# Substitutions in a minibinder against UPF0235 protein COU00_02505

The target is UPF0235 protein COU00_02505 from Candidatus Falkowbacteria. Its site spans an N-terminal helix, several strands and their adjoining loops. All structures and binding outcomes here come from prediction, not experiment.

Target sequence: MLQKFKQQFRQKGEIYLRVKARPNAAATEIKDIMDDETVKIDVAAKPEKGKANAELIKFLAREFAVDKNNIRIIGGAGERVKLIKIKNSNYAKLFQTNVKCQITDVKSISNAKCLN

Starting binder, a helical design of 70 residues: MSEEEKEKLLEKKAQILIEYFYENKGDFDAMKRLFKQFSKEELKEIYRYMRKNGMDISLTQALKFYIENN

The predicted pose of the binder on its target:
Amino acid sequence: MLQKFKQQFRQKGEIYLRVKARPNAAATEIKDIMDDETVKIDVAAKPEKGKANAELIKFLAREFAVDKNNIRIIGGAGERVKLIKIKNSNYAKLFQTNVKCQITDVKSISNAKCLN
Amino acid sequence: MSEEEKEKLLEKKAQILIEYFYENKGDFDAMKRLFKQFSKEELKEIYRYMRKNGMDISLTQALKFYIENN
């Protein structure tokens, strides 16, 4: 069910997920992907003391085949909808380009200076 | 502004956000600072455009989260 996310993760070496977690489940599993691409995950852990977050991170580490240290809850740690960042531990070797687009004043973004 | 001109502008904004996103290695704090310079309605327009055109799914996830929590 995470095919699009895994494909971009392989290509870019990182991915953000919005995850709607349901704790106290019998098993940790992906239940659905909502229309706005929020990923619904049942979590086999109690919600308190970070147990559900730890189980979620463990599950996602297996799904994306990365070390748990490459997974961070960026926002919503105490909320049901969380923003989670997953990085590939070897991604640094893939980012060697120096092409940059500098955005110092977004009021001029309609006349963006980032050209080929 | 014609609809065609509006979409060209949205495409440029989306592409600049994508480039900034990867230049900063997807750092959410960096992206929040940039997002704050747009109106919420403008961010929603960019989000809808990116979803419609299948643009970067990682950035759309971060953008949607920002919109919902700000």

Each variant is built on and compared with the template, the best design so far.

## Tyr22 to Phe, Glu23 to Met, Asp56 to Ala

Change: Tyr22 to Phe, Glu23 to Met and Asp56 to Ala. Predicted hold on the target: much looser. In the template, Tyr22 and Asp56 both hydrogen bond to target Gln8, while Glu23 rests against target Lys100. The variant has no reliable placement. Losing both polar partners of Gln8 is a plausible cause, but the three effects cannot be separated.

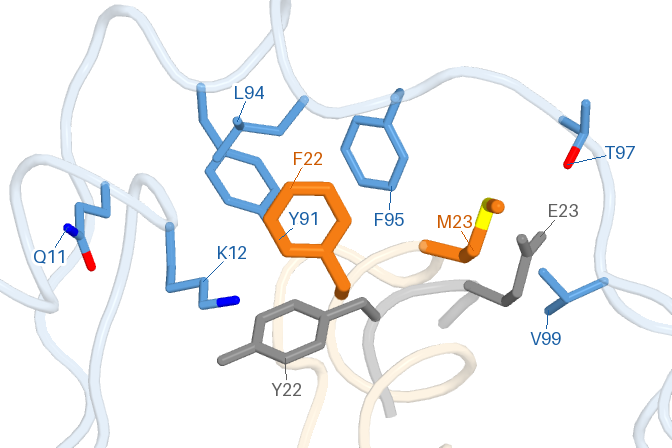
Tyr22 to Phe and Glu23 to Met near target Lys12, Phe95 and Val99, with old side chains gray, new ones orange and target residues blue. These views use one predicted model apiece and draw its polar contacts as dashes; the discussion ignores those that don't recur across predictions.

## Asp56 to Tyr

If Asp56 is changed to Tyr, binding is expected to weaken sharply. The model no longer settles on a complex. A bulky ring probably cannot reproduce the hydrogen bond that the short Asp makes from its loop to target Gln8.

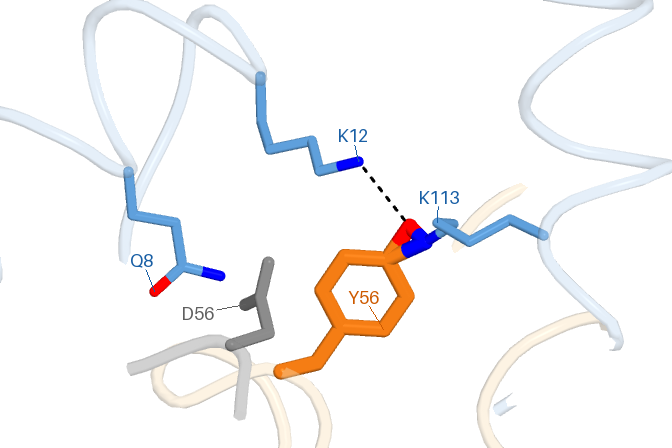
Asp56 to Tyr, with target Gln8 and Lys12.

## Ser58 to Leu

Upon changing Ser58 to Leu, the predicted complex forms far less readily. Ser58, in the binder's fourth helix, touches target Ile15 and hydrogen bonds to the backbone of target Tyr16. Leu yields no dependable pose, perhaps because it adds bulk, lacks a hydroxyl, or both.

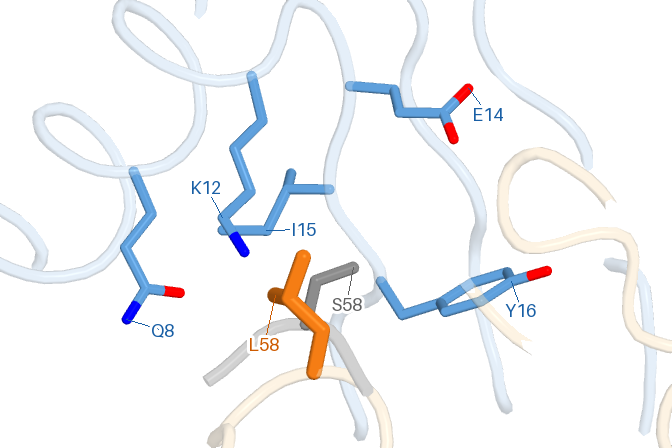
Ser58 to Leu, with target Ile15 and Tyr16.

## Ser58 to Ala

Ser58 to Ala appears to impair predicted binding severely. Again no convincing complex emerges. Ala is too small for crowding to be the explanation, which points to the hydroxyl and its bond to the target backbone.

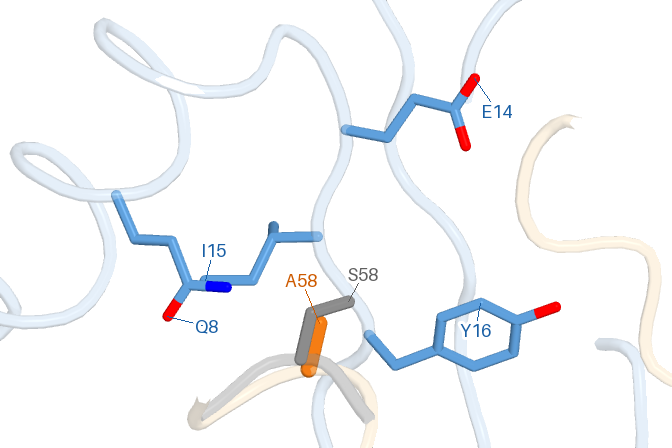
Ser58 to Ala, with target Ile15 and Tyr16.

## Glu23 to Gln

Change: Glu23 to Gln. Predicted hold on the target: much tighter. This first-helix position goes from contacting target Lys100 to only grazing Val99, Cys101 and Gln102. The substitution removes a negative charge, but the contacts do not explain so large a gain. This variant becomes the template.

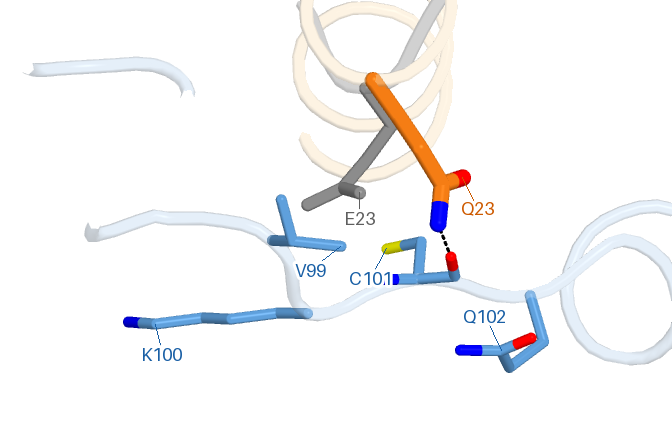
Glu23 to Gln, with target Val99 through Gln102.

## Ile16 to Met, Phe38 to Arg, Ala62 to Ile

If Ile16 to Met, Phe38 to Arg and Ala62 to Ile are introduced, binding is predicted to improve. Binder positions 16 and 38 give up their contacts with target Ile109. Ile62 keeps the contact Ala had with target Tyr16 and also reaches Leu83.

The pose shifts, bringing binder Phe28 and Ser58 against Tyr16 and Ile57 against target Ile15. Fuller hydrophobic packing on the strands may be responsible, though no single substitution can be credited. All three are carried forward.

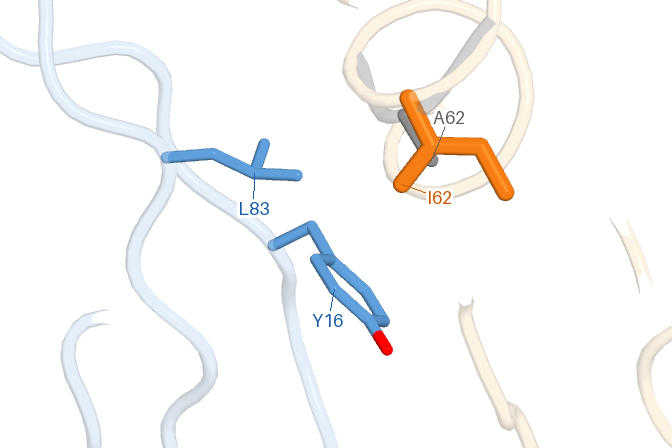
Ala62 to Ile, with target Tyr16 and Leu83.

## Ile57 to Asp

Upon changing Ile57 to Asp, the modelled complex forms far less readily. Ile57, in the fourth helix, nestles among target Lys4, Phe5, Gln8 and Ile15, whereas Asp retains only Gln8. The pose moves, and despite a new salt bridge from binder Asp56 to target Lys12, binder Tyr22 and Lys25 lose their hydrogen bonds. A carboxylate seems poorly suited to this largely nonpolar niche.

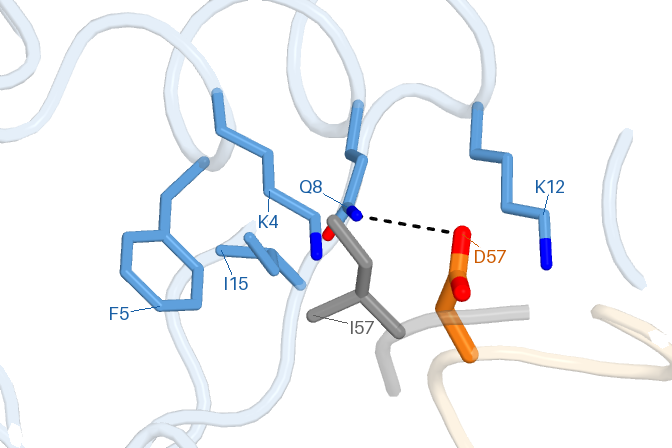
Ile57 to Asp, with target Lys4, Phe5, Gln8 and Ile15.

## Phe28 to Tyr, Asp56 to Glu, Ser58 to Tyr

Combining Phe28 to Tyr, Asp56 to Glu and Ser58 to Tyr appears to impair predicted binding greatly. In the template, Phe28 lies against target Tyr16, Ile74 and Leu83, while Asp56 and Ser58 supply hydrogen bonds. With all three enlarged, the binder finds no clear position. The earlier variants make the loss of Ser58 a likely contributor.

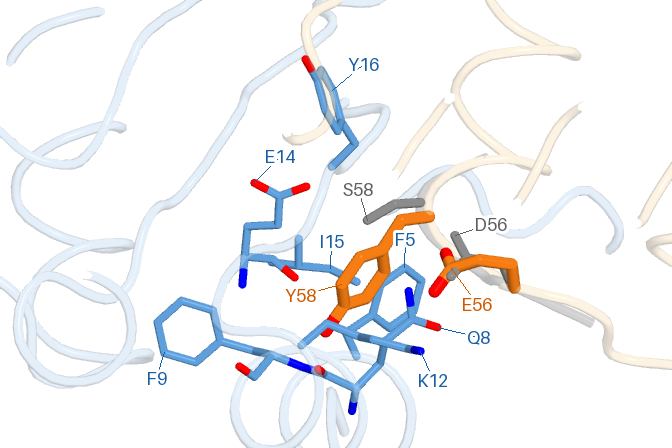
Ser58 to Tyr and Asp56 to Glu laid onto the template's pose, near target Gln8, Lys12 and Tyr16.

## Phe21 to Leu, Phe28 to Ala, Lys64 to Glu

Change: Phe21 to Leu, Phe28 to Ala and Lys64 to Glu. Predicted hold on the target: much looser. Two rings that contact target Tyr16 disappear, and an acid replaces the Lys lying against target Arg18 and Asp36. No trustworthy pose remains. Lost packing or repulsion from Asp36 could each contribute.

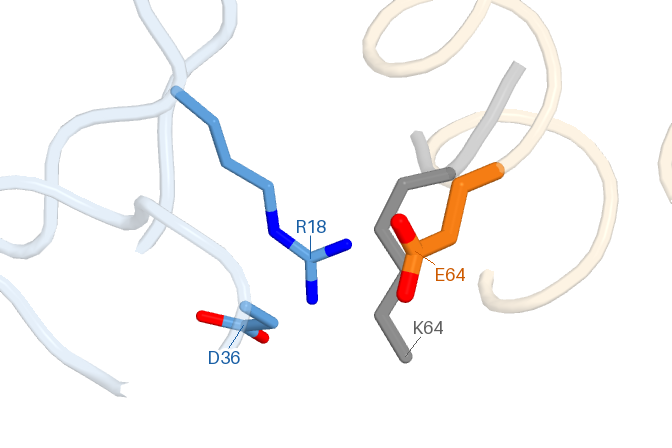
Lys64 to Glu, with target Arg18 and Asp36.

## Asp27 to Pro, Ile62 to Gly, Phe65 to His

If Asp27 to Pro, Ile62 to Gly and Phe65 to His are introduced, binding is expected to weaken greatly. Asp27 only brushes the target, but Ile62 and Phe65 both cover target Leu83. The variant cannot be placed with confidence. Gly removes a side chain and favors helix poorly, His is more polar than Phe, and Pro constrains the loop, so several causes are possible.

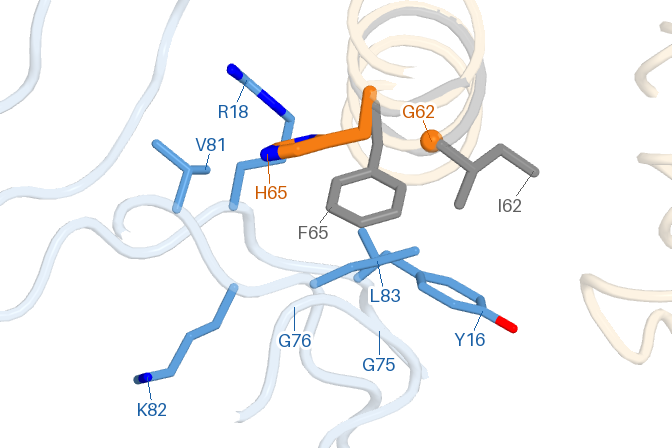
Phe65 to His and Ile62 to Gly laid onto the template's pose, near target Tyr16, Arg18 and Leu83.

## Thr60 to Arg

Upon changing Thr60 to Arg, the predicted complex forms more readily. Thr hardly reaches target Glu37 from the fourth helix, but the longer Arg makes a salt bridge with it. Binder Gln61 also gains contact with target Leu17. The charge pair apparently outweighs the closeness of the like-charged target Lys4. Arg60 joins the template.

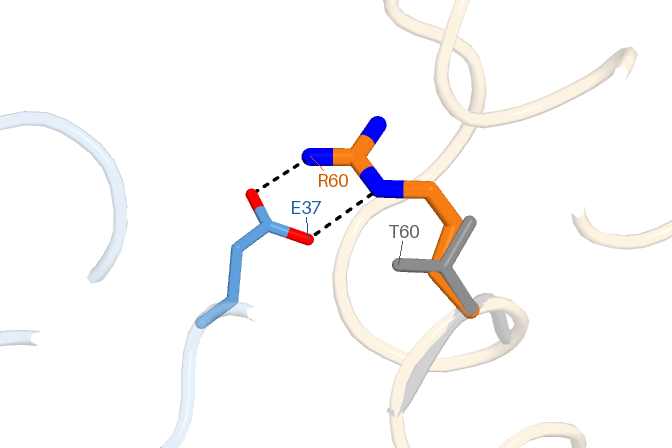
Thr60 to Arg, with target Glu37.

## Phe28 to Met, Arg60 to Gln, Lys64 to Tyr

Together, Phe28 to Met, Arg60 to Gln and Lys64 to Tyr appear to impair predicted binding severely. Met28 keeps only target Ile74, and the neighboring binder Lys25 and Gly26 lose backbone hydrogen bonds to target Lys85 and Tyr16. Gln60 gives up the salt bridge. Tyr64 adds a hydrogen bond to target Asp36, which evidently does not compensate.

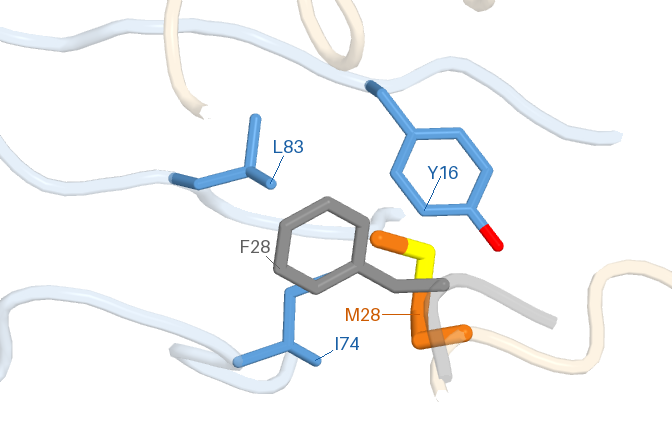
Phe28 to Met with the old binder laid onto the new pose, near target Tyr16, Ile74 and Leu83.

## Phe65 to Val

Change: Phe65 to Val. Predicted hold on the target: looser. Val still meets target Arg18 and Leu83 from the fourth helix but no longer reaches Gly75. Binder Phe28 also loses target Ile74, and Gln61 loses Leu17. A broad ring probably covers this surface better than a short, branched side chain.

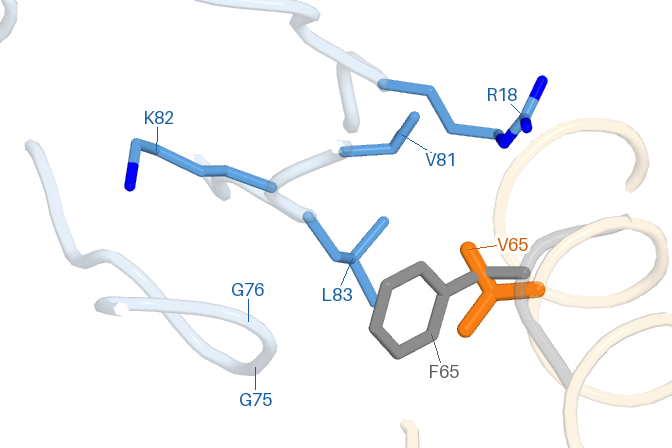
Phe65 to Val, with target Arg18, Gly75 and Leu83.

## Arg51 to Met, Asp56 to Asn, Glu68 to Asp

If Arg51 to Met, Asp56 to Asn and Glu68 to Asp are introduced, binding is predicted to stay about the same. Position 51 trades a hydrogen bond to the backbone of target Asp35 for contact with Glu37. Asp68 loses both the salt bridge to target Arg18 and the unfavorable closeness to Asp36, while binder Ser58 and Gln61 gain hydrogen bonds.

Asn56 preserves the bond to target Gln8, suggesting that size and polarity matter more than charge there. Gains and losses may cancel, and the template is unchanged.

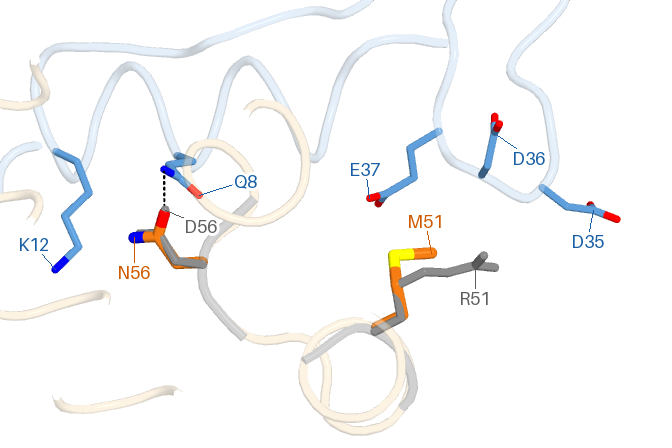
Arg51 to Met and Asp56 to Asn, with target Gln8, Asp35 and Glu37.

## Arg60 to Gln

Upon changing Arg60 to Gln alone, the modelled complex forms less readily. The neutral Gln makes no lasting contact with the target. Like the earlier comparison with Thr, this suggests that Arg helps through its salt bridge to target Glu37.

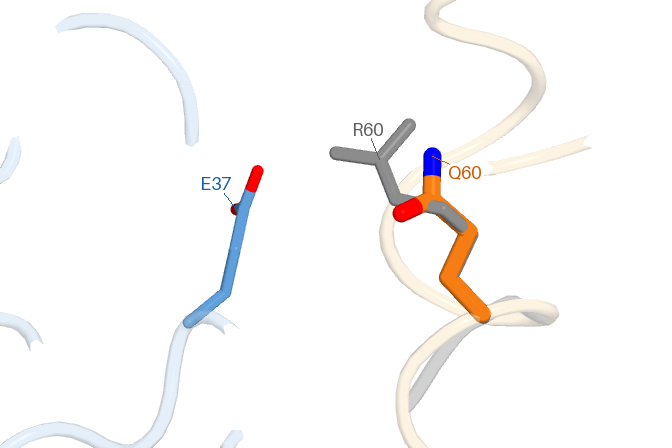
Arg60 to Gln with the old binder laid onto the new pose, near target Glu37.

## Ser58 to Tyr

Ser58 to Tyr appears to impair predicted binding drastically. No credible pose is found. Tyr has a hydroxyl, but probably holds it too far out to replace the bond from Ser to the backbone of target Tyr16. Together with Leu and Ala, this suggests the position needs both small size and a hydrogen-bonding group.

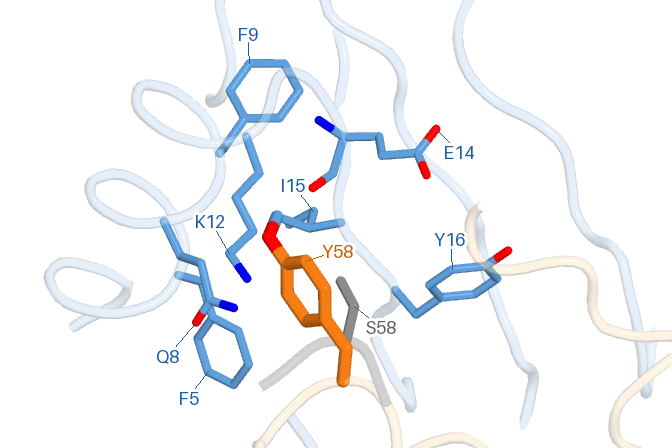
Ser58 to Tyr, with target Phe5, Gln8, Ile15 and Tyr16.

## Phe28 to Lys

Change: Phe28 to Lys. Predicted hold on the target: looser. This second-helix position loses its contacts with target Tyr16, Ile74 and Leu83. As in the Met28 variant, the backbone bonds from binder Lys25 and Gly26 vanish too. The ring may therefore both cover a hydrophobic patch and position the preceding loop.

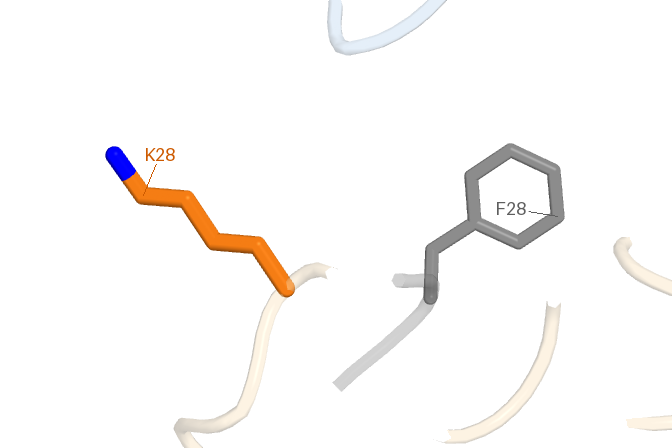
Phe28 to Lys, with the old binder laid onto the new pose and no target residue close enough to draw.

## What the target favors

The best design carries Ile16 to Met, Glu23 to Gln, Phe38 to Arg, Thr60 to Arg and Ala62 to Ile. It is predicted to bind far better than the starting design, with a confidently modelled interface.

Final sequence: MSEEEKEKLLEKKAQMLIEYFYQNKGDFDAMKRLFKQRSKEELKEIYRYMRKNGMDISLRQILKFYIENN

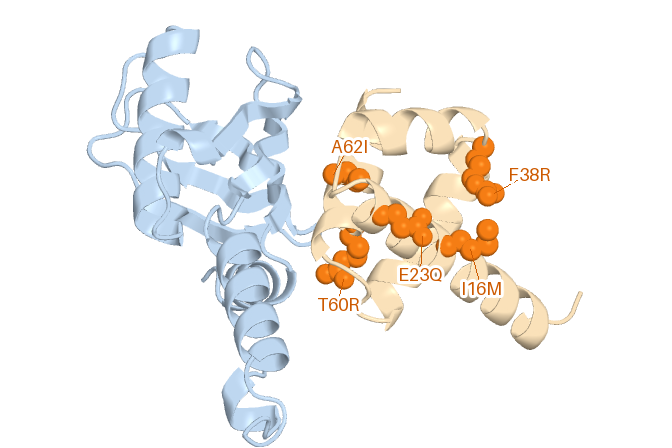
The final complex, with the target pale blue, the binder pale orange and side chains that differ from the start as orange spheres.

The predictions favor hydrophobic cover over the target's strands around Tyr16 and Leu83, supplied by binder Phe28, Phe65 and Ile62, although Ile62 is never tested alone. Binder Ile57 provides a second nonpolar anchor against target Phe5 and Ile15.

Around these, the models prefer precisely placed polar groups: Ser58 for the backbone of target Tyr16, a short Asp or possibly Asn at position 56 for Gln8, and Arg60 for Glu37. The binder's Lys25–Gly26 loop adds backbone hydrogen bonds. Gln is strongly preferred over Glu at binder position 23, for reasons the contacts leave open.

The predictions argue against replacing binder Ser58, putting a ring at 56, placing Asp at 57 or Lys at 28, shrinking Phe65, or removing the positive charge at 60.